# Mutating a helical minibinder against bacterial CutC

The surface covered by the binder was a patchwork of loops and short helical stretches, rich in acidic and polar side chains, with a few aromatic rings and exposed backbone groups among them. It belonged to CutC, a bacterial protein of the PF03932 family. The binder was a 73-residue minibinder with three helices.

Target sequence: MLFEACVESFEAALTAQQRGAHRIELCSALDQDGLTPSHELVQRCVQGLSIPVLAMIRPRGGDFVYTEAELDQMERDIKSCQQAGVAGVVFGLLTEDGEIDMHNTERLVRTALPLAVTFHKAIDYSTDVQASFKRLNTLHGITRVLTSGGQTTAWEGRDALKAMHALPGRQIEIVAAGKLLPANRRQLADYTGVTELHGKNIV

Starting binder sequence: MDDPDDDEEEEFLEKLIEALLQFYYALRYNPDLQALYKKNPKIRFAIRKFFDAIMDVIEEIEEILERARRRRQ

Computed backbone of the complex, before any changes:
Amino acid sequence: MLFEACVESFEAALTAQQRGAHRIELCSALDQDGLTPSHELVQRCVQGLSIPVLAMIRPRGGDFVYTEAELDQMERDIKSCQQAGVAGVVFGLLTEDGEIDMHNTERLVRTALPLAVTFHKAIDYSTDVQASFKRLNTLHGITRVLTSGGQTTAWEGRDALKAMHALPGRQIEIVAAGKLLPANRRQLADYTGVTELHGKNIV
Amino acid sequence: MDDPDDDEEEEFLEKLIEALLQFYYALRYNPDLQALYKKNPKIRFAIRKFFDAIMDVIEEIEEILERARRRRQ
Repeated sequence: MLFEACVESFEAALTAQQRGAHRIELCSALDQDGLTPSHELVQRCVQGLSIPVLAMIRPRGGDFVYTEAELDQMERDIKSCQQAGVAGVVFGLLTEDGEIDMHNTERLVRTALPLAVTFHKAIDYSTDVQASFKRLNTLHGITRVLTSGGQTTAWEGRDALKAMHALPGRQIEIVAAGKLLPANRRQLADYTGVTELHGKNIV
Repeated sequence: MDDPDDDEEEEFLEKLIEALLQFYYALRYNPDLQALYKKNPKIRFAIRKFFDAIMDVIEEIEEILERARRRRQ
């Protein structure tokens, strides 16, 4: 099992690494579910950690329907994180109709090349998480999808997680999220077959 | 010796968790709410955040109860 810790400071990232995390998702403002971290924090984590650092690319709280100006900001932030040496970036975008924004997702994926890309929990707010996952699976350049199976917790979404994991022709790694802890992560992984697990307190 | 106030507090906290879970499941499985949830992205987003907050409260209460049980051992 691979553990990804969600953190908003260097000290928390270092603690997560010491506790056995294999990858960091770095954010600011976790009280808003994670926004883009400062360039200085990204640099410090990349330089000070021995495990891969992924940076959140999310310019504001609220929904995942972005204006052109916000998309331009996201592209600038992706390039800034690339210059800082991150292993990857994390973003997620929906249309006003609650579908995956395929066009702008592909735009940001192109900007992020050759970085790894995680499409985040915005997928869980889409109309149908499994259909959305199938659509994302048709894009080149998406490494991972971070999802709770369309539910509040990973355990509630476990049947969807299992189905997405078993999707024929799956090219995307599933990172399970949603109230995962050291005490419950094994049960979720065993039921679903997913091998990557994410949380603020995953370790 | 066990403190009677601790037992009463723990009983209250257990009842509170049960009430929060009953409320959460009543909303989660309500068919009218589910229909709205599927059709309206703004309502979907708001309900998801509300459910997460309910589960955060439950988790904090469970940690309180777990610490109290360990102190008795």

All structures were generated by modelling, and all effects on binding were predicted from those interfaces, not measured.

In the starting model, binder helix 1 presented Y24 and R28 to the target's E156, with R28 also reaching Q151. Along helix 3, P41 lay against the target's D97 and G98, F45 rested on G62, D63, F64 and Y125, and R44 and R48 hydrogen-bonded to the backbone at or near Y125. Farther along, the binder's K49 and D56 formed salt bridges with the target's D33 and K179, respectively. Each trial was built on the running best and compared with it.

## Helix 1 and the target's Q151 to E156 stretch

Trial 1 combined I17->T, L21->A and Y29->N. Within the binder, these changes were predicted to increase affinity for the target. None of the three positions made a steady contact with the target before or after, so direct contacts did not explain the gain. Each mutation reduced hydrophobic bulk on helix 1, which may have altered how the helix settled, but no single one could be credited. All three were carried forward.

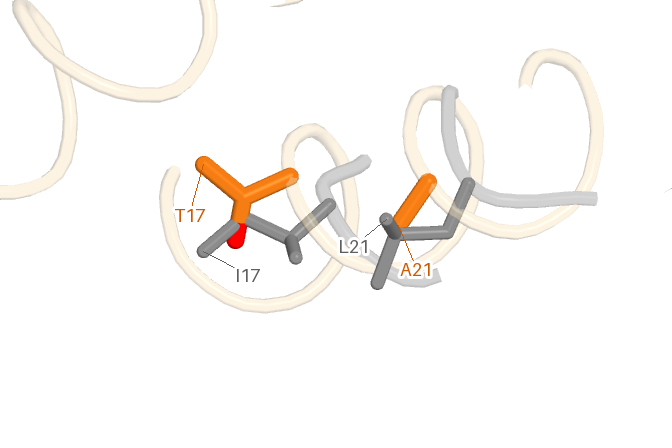
I17->T and L21->A, with old side chains in gray and new ones in orange; target residues, blue in these close-ups, are too distant to appear here. Dashes in these pictures mark polar contacts in a single prediction; some don't hold up in repeat predictions, and the text doesn't count them.

Trial 2 paired Y24->H with R28->K. In silico, the pair lowered affinity sharply. The binder's Y24 had packed against and hydrogen-bonded to the target's T152 and E156, while R28 had a hydrogen bond to Q151 and a salt bridge with E156. The variant could not be placed on the target with confidence. Histidine is shorter than tyrosine, and lysine lacks arginine's broad hydrogen-bonding head, so either might have been responsible. Neither was kept.

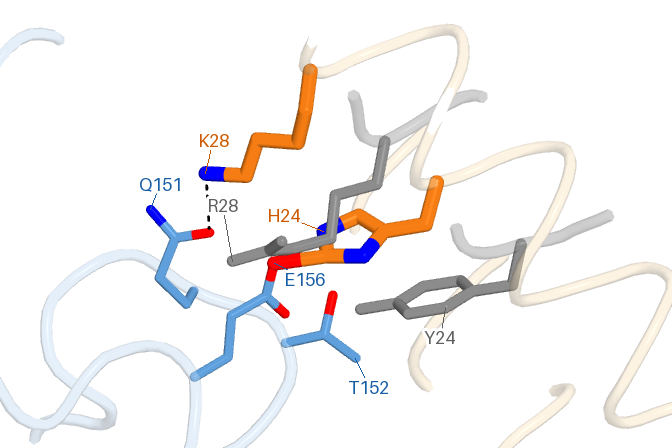
Y24->H and R28->K beside the target's Q151, T152 and E156.

Trial 3 tried R28->K with R48->Y. Under this variant, interaction with the target was predicted to be strongly disfavoured. Besides changing R28, it replaced an arginine that had lain against the target's Y125 and Q151 and hydrogen-bonded to the G150 backbone. No reliable binding arrangement emerged. A rigid, neutral ring might fit poorly where a flexible cation had been, although R28->K, shared with the previous trial, was also a suspect. The running best stood.

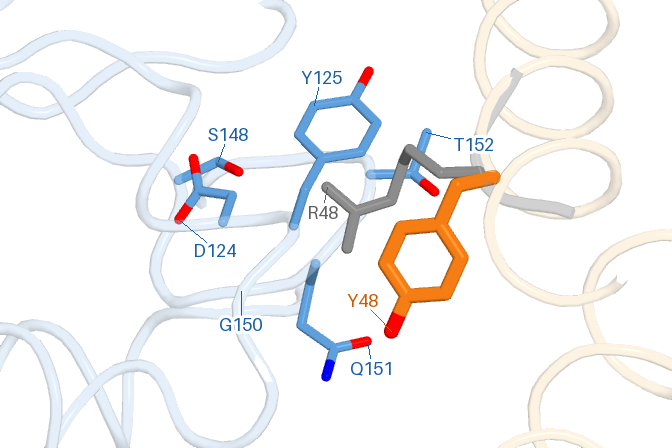
R48->Y laid onto the earlier design's pose, near the target's D124, Y125, G150 and Q151.

Trial 4 made L20->T alone. The change was predicted to decrease the binder's affinity greatly. L20 had no lasting contact with the target, yet with threonine there the modelled complex became uncertain. The contacts offered no explanation, though an indirect effect through the binder's own packing was possible. Leucine was retained.

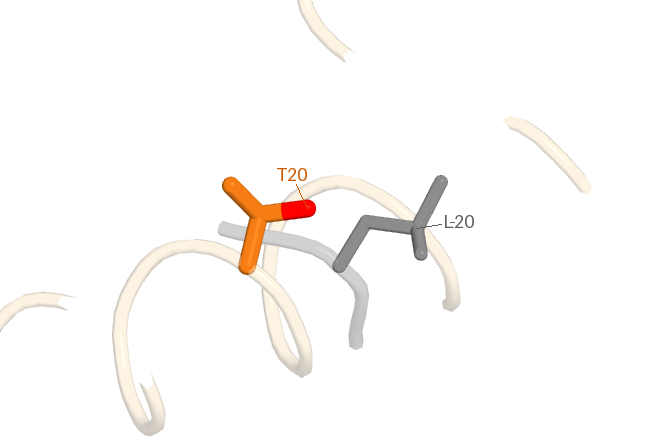
L20->T laid onto the earlier design's pose, with no target residue close enough to draw.

## Around the target's Y125 and the edges of the site

Trial 5 combined Y37->F and R48->K. In silico, these mutations raised affinity for the target. The binder's Y37, on helix 2, had only grazed the target's D124 and G150, and F37 made no steady contact. K48 packed against D124 and Y125, and its hydrogen bond went to the backbone of Q151 instead of G150. Lysine kept a positive charge beside the acidic D124, with a slimmer tip.

Helix 1 contacts changed too. The binder's A21 now touched the target's E156, and Y24 and Y25 packed on Q151, while Y24 lost its hydrogen bond to T152 and its hold on E156. The gain may have come from this wider resettling, and could not be assigned to either mutation. Both were carried forward.

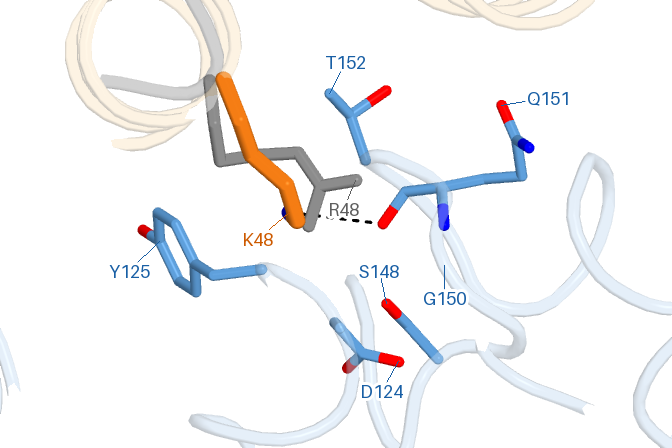
R48->K among the target's D124, Y125, G150 and Q151.

Trial 6 tested Q22->L. Under this variant, interaction with the target was expected to be heavily disfavoured. The binder's Q22 had merely brushed the target's E156, and the leucine variant gave no trustworthy complex. A polar amide may suit that acidic edge better than a hydrocarbon, but so slight a contact hardly explained so large a loss. Glutamine stayed.

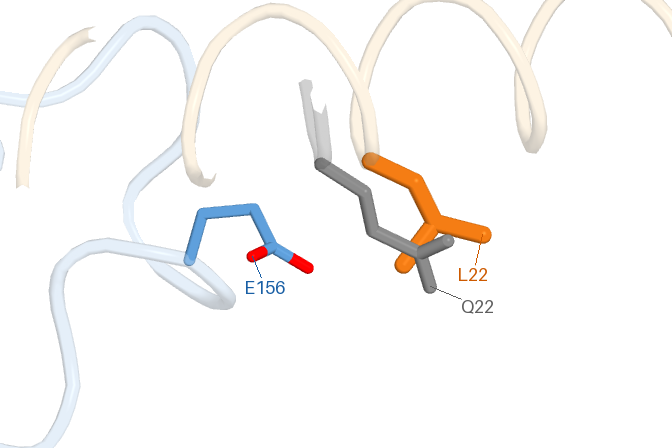
Q22->L laid onto the earlier design's pose, next to the target's E156.

Trial 7 introduced R44->L. Within the binder, this change was predicted to increase affinity. R44 had hydrogen-bonded to the target's T127 and to the Y125 backbone, besides packing on T127. L44 kept only the packing. The inference was that those hydrogen bonds were worth less than they looked: arginine is costly to immobilize and strip of water, whereas leucine can cover a threonine methyl group cheaply and favours a helix. L44 joined the running best.

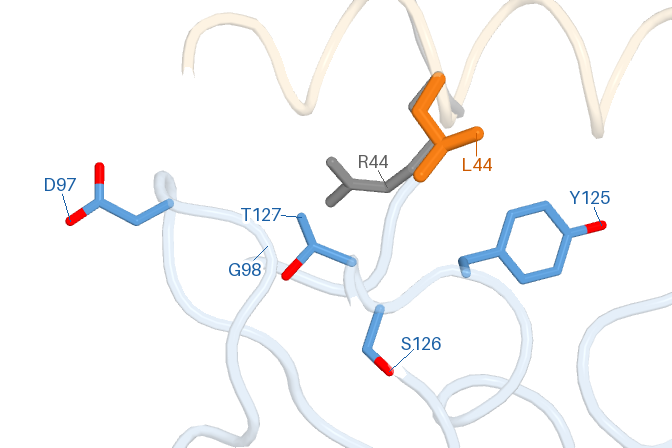
R44->L beside the target's Y125, S126 and T127.

Trial 8 paired A21->H with P41->K. In silico, affinity fell steeply. The binder's A21 had sat against the target's E156 and P41 against D97, and the variant had no well-defined position on the target. Both mutations put larger side chains where compact ones had fitted, so crowding was plausible at either site, even though lysine complemented the charge of D97. The pair was dropped.

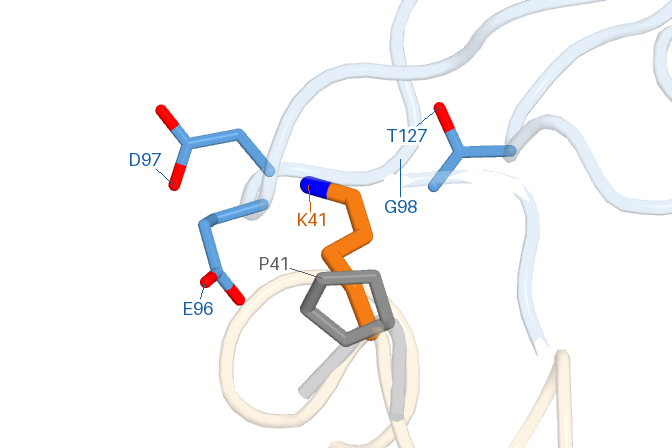
P41->K laid onto the earlier design's pose, by the target's E96, D97, G98 and T127.

Trial 9 made D56->N. Under this variant, interaction with the target was predicted to be essentially unaffected. The binder's D56 had been close to the like charge of the target's D33, and N56 replaced that repulsion with a hydrogen bond. However, the target's K179 was also nearby, so removing the negative charge may have cost about as much as it saved. D56 remained.

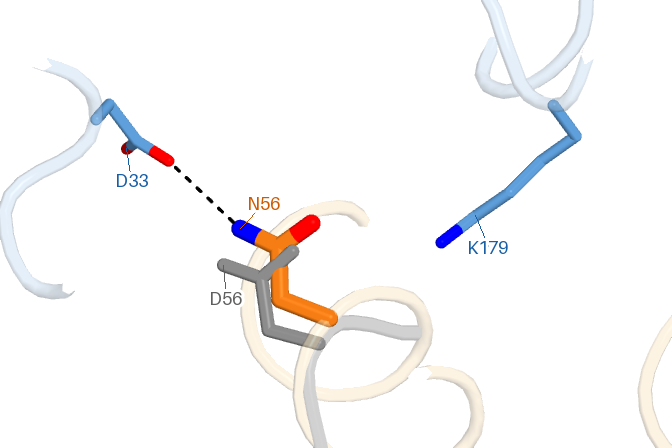
D56->N near the target's D33 and K179.

## The aromatic side chains and R28 at the target's G150 loop

Trial 10 combined Y24->F and K49->S. Together, the changes were predicted to increase the binder's affinity. F24 packed on the target's Q151 and T152 just as Y24 had, and the tyrosine hydroxyl had already lost its hydrogen bonds to the target. K49 had been in marginal contact with the target's D33 and Y125, and S49 only skimmed Y125.

Meanwhile, the binder's R28 exchanged a hydrogen bond to the target's T127 backbone for bonds to the backbone of D124, S126 and G150. Arginine is well shaped to bridge backbone carbonyls, so this may have contributed, as may shedding an idle hydroxyl. The two mutations were not separated, and both were carried forward.

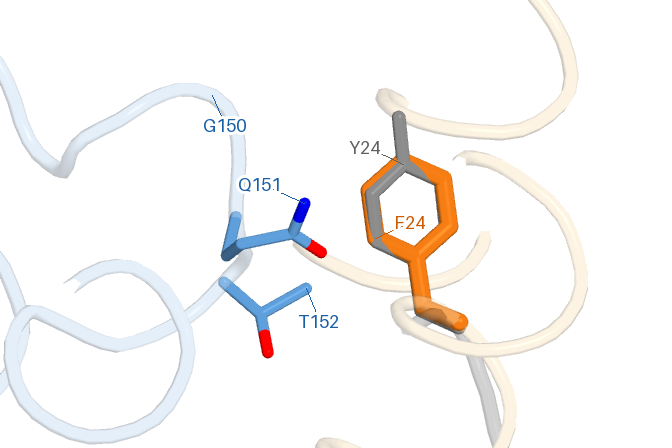
Y24->F against the target's G150, Q151 and T152.

Trial 11 brought together L20->T, Y25->A and A35->K. In silico, they left affinity about the same. Binder positions 20 and 35 stayed clear of the target. A25 kept the tyrosine's contact with the target's E156 but lost Q151, and the binder's M55 gained packing on K179. The ring at position 25 thus looked dispensable. L20->T, predicted to be so damaging in trial 4, was tolerated in this setting for reasons the contacts did not reveal. None was adopted.

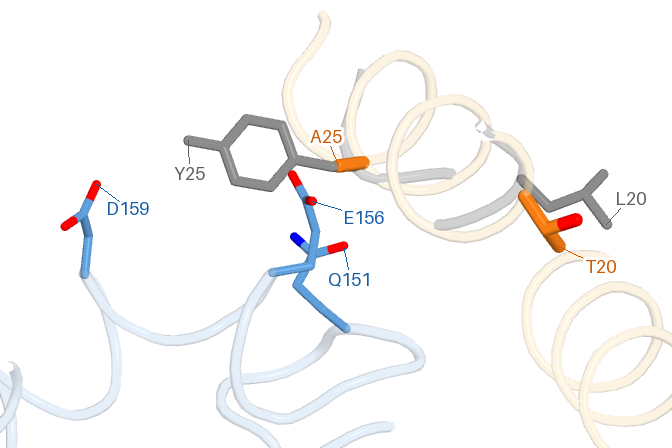
Y25->A and L20->T, with the target's Q151, E156 and D159.

Trial 12 tested Y25->N. Under this variant, interaction with the target was expected to be largely unaffected. N25 still packed on the target's Q151, hydrogen-bonded to it through backbone, and formed a hydrogen bond to E156. Elsewhere, the binder's L44 lost its packing on T127. The new bonds may have been offset by that loss, or may simply have replaced bonds to water. Y25 was kept.

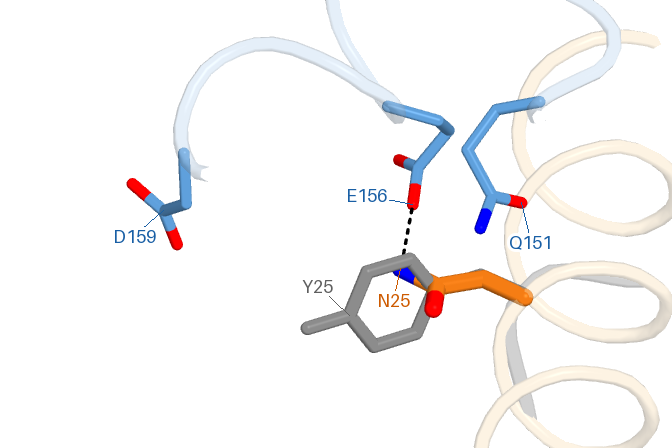
Y25->N beside the target's Q151, E156 and D159.

Trial 13 paired R28->E with S49->Q. These changes were predicted to decrease affinity drastically, and no credible docked arrangement remained. The binder's R28 had packed on the target's G150 and bonded to the backbone of D124, S126 and G150, whereas S49 had scarcely reached Y125. Glutamate cannot donate hydrogen bonds to carbonyls and brings negative charge to an acidic surface. That made R28->E the likelier cause, although it was not isolated. Both were discarded.

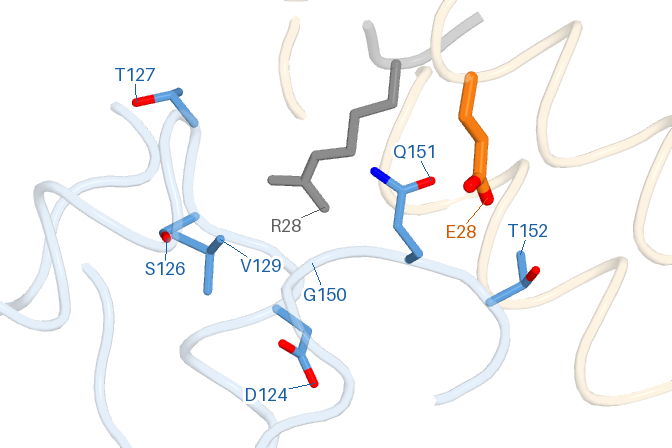
R28->E among the target's D124, S126, T127 and G150.

## Helix 3 across the target's F64 and D97 loops

Trial 14 combined F37->E, F45->M and F51->W. In silico, the combination lowered affinity severely. The binder's F45 had rested on the target's D63, F64 and Y125, while F37 and F51 had lightly touched T127 and T152, respectively. The variant's placement was unreliable. Losing a flat ring from the target's aromatic patch was one plausible cause, but the new charge at 37 or the extra bulk at 51 could also have disturbed the binder. The running best was unchanged.

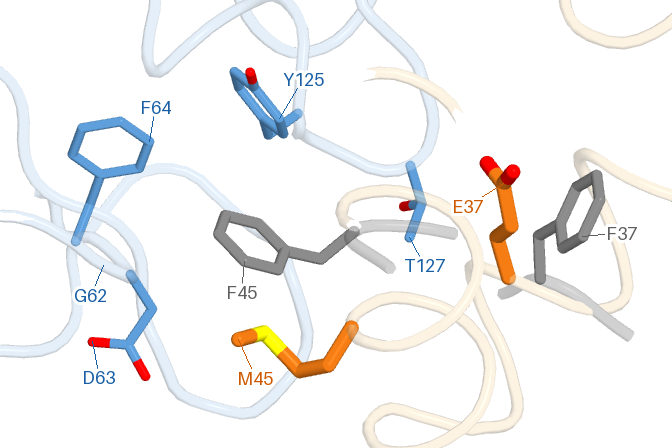
F45->M and F37->E laid onto the earlier design's pose, near the target's D63, F64, Y125 and T127.

Trial 15 made P4->K, A35->K and A46->G. Under this variant, interaction with the target was predicted to be about the same. None of these binder positions held a steady target contact in either form, and the binder's F45 gained packing on the target's G62. Added positive charge away from the interface apparently offered little against this acidic site. The mutations were not carried forward.

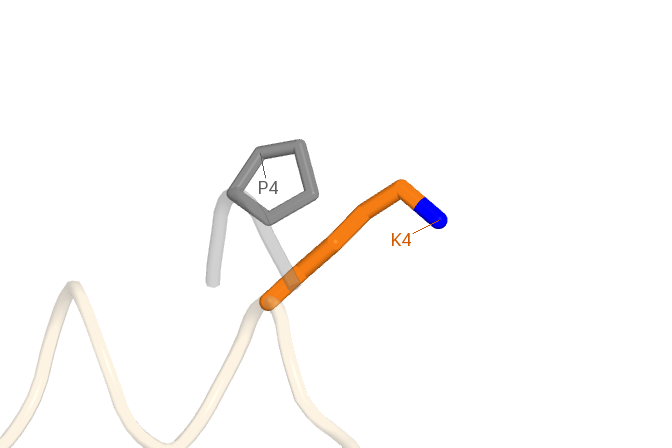
P4->K, with no target residue near enough to be shown.

Trial 16 combined A21->Q, Q22->K and P41->Y. Within the binder, these changes were predicted to cause a large drop in affinity. A21 had packed on the target's E156, Q22 had been at its fringe, and P41 had lain on D97 and G98. The modelling no longer settled on a convincing complex. As in trial 8, positions 21 and 41 were enlarged together, which again suggested crowding without locating it, and Q22->K may have contributed. All three were set aside.

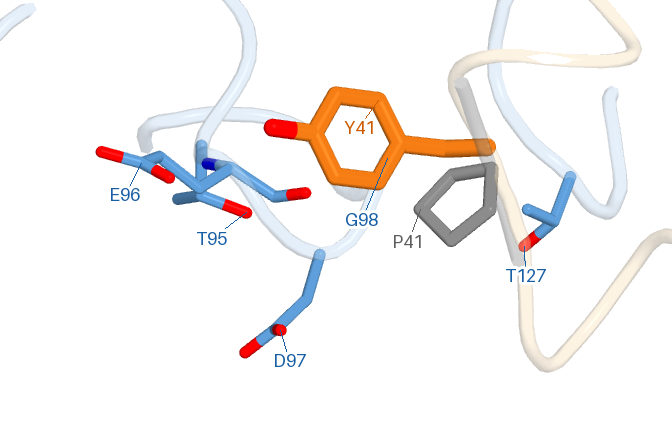
P41->Y laid onto the earlier design's pose, beside the target's E96, D97, G98 and T127.

Trial 17 returned to L20->T alone. In silico, it lowered affinity sharply. L20 again had no persistent target contact, and the variant again lacked a dependable binding mode. Since the same running best had tolerated this mutation alongside Y25->A and A35->K, any indirect role of leucine seemed to depend on the rest of the binder, or the prediction was itself unstable. L20 stayed.

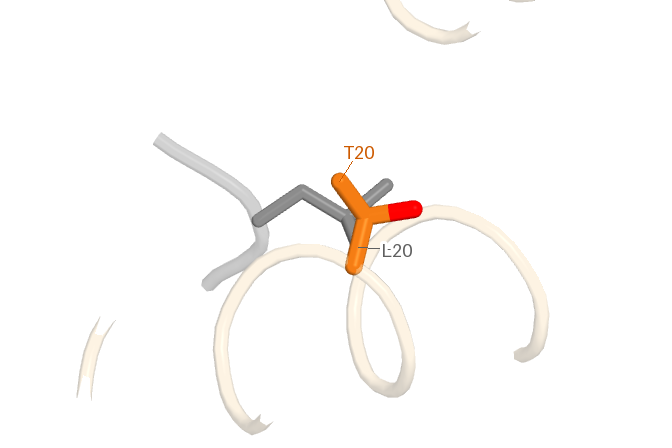
L20->T laid onto the earlier design's pose, without any target residue in drawing range.

Trial 18 combined P41->G, L44->V and E59->M. Under this variant, interaction with the target was predicted to be strongly disfavoured. The binder's P41 had packed on the target's D97 and G98, L44 had covered T127, and E59 had formed a salt bridge with K179. No new contacts could be assigned with confidence. Glycine gave up proline's rigidity, valine had less reach than leucine, and methionine could not pair with lysine, so any of them might have mattered. None was kept.

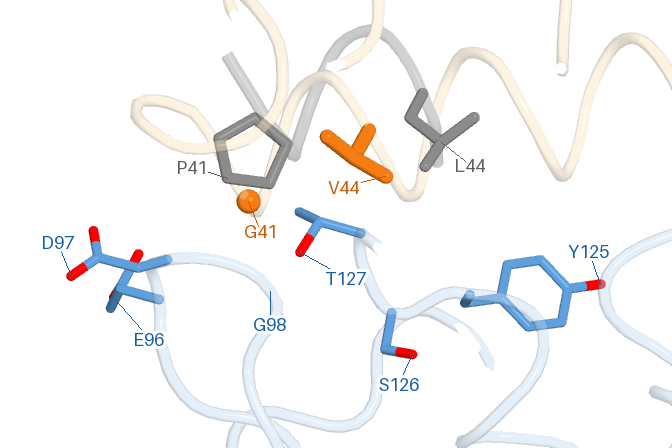
P41->G and L44->V near the target's D97, G98, Y125 and T127.

## The whole interface

The overall best was the design from trial 10, carrying I17->T, L21->A, Y24->F, Y29->N, Y37->F, R44->L, R48->K and K49->S. Its interface was modelled with confidence, and it was predicted to bind far better than the starting design.

Final binder sequence: MDDPDDDEEEEFLEKLTEALAQFFYALRNNPDLQALFKKNPKILFAIKSFFDAIMDVIEEIEEILERARRRRQ

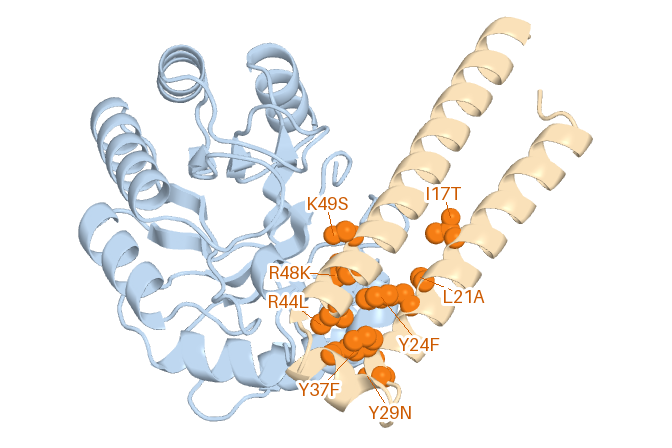
The final complex, with the target in pale blue, the binder in pale orange and side chains that differ from the start as orange spheres.

At the centre of the site, the predictions favoured a binder with arginine at 28, bonding to the target's D124, S126 and G150 backbone, and a flexible cation, K48, against D124 and Y125. Around these they favoured nonpolar packing: F24 on the target's Q151 and T152, F45 on D63, F64 and Y125, and L44 on T127. Leucine at 44 was the only gain traced to a single mutation. Compact side chains appeared to suit binder position 21, against the target's E156, and position 41, where proline met D97 and G98.

Toward the end of helix 3, the preferred model placed the binder's D52 in a hydrogen bond with the target's Y125, M55 on T152, and the acidic D56 and E59 beside K179. Extra hydrogen bonds from asparagine at 25 or 56 brought no predicted benefit.

The predictions argued against replacing the binder's R28 or P41, enlarging A21, putting tyrosine at 48 or removing the ring at 45, although each was tested only alongside other mutations. They also disfavoured Q22->L and L20->T as single changes, so a position with little or no target contact was not necessarily free to vary.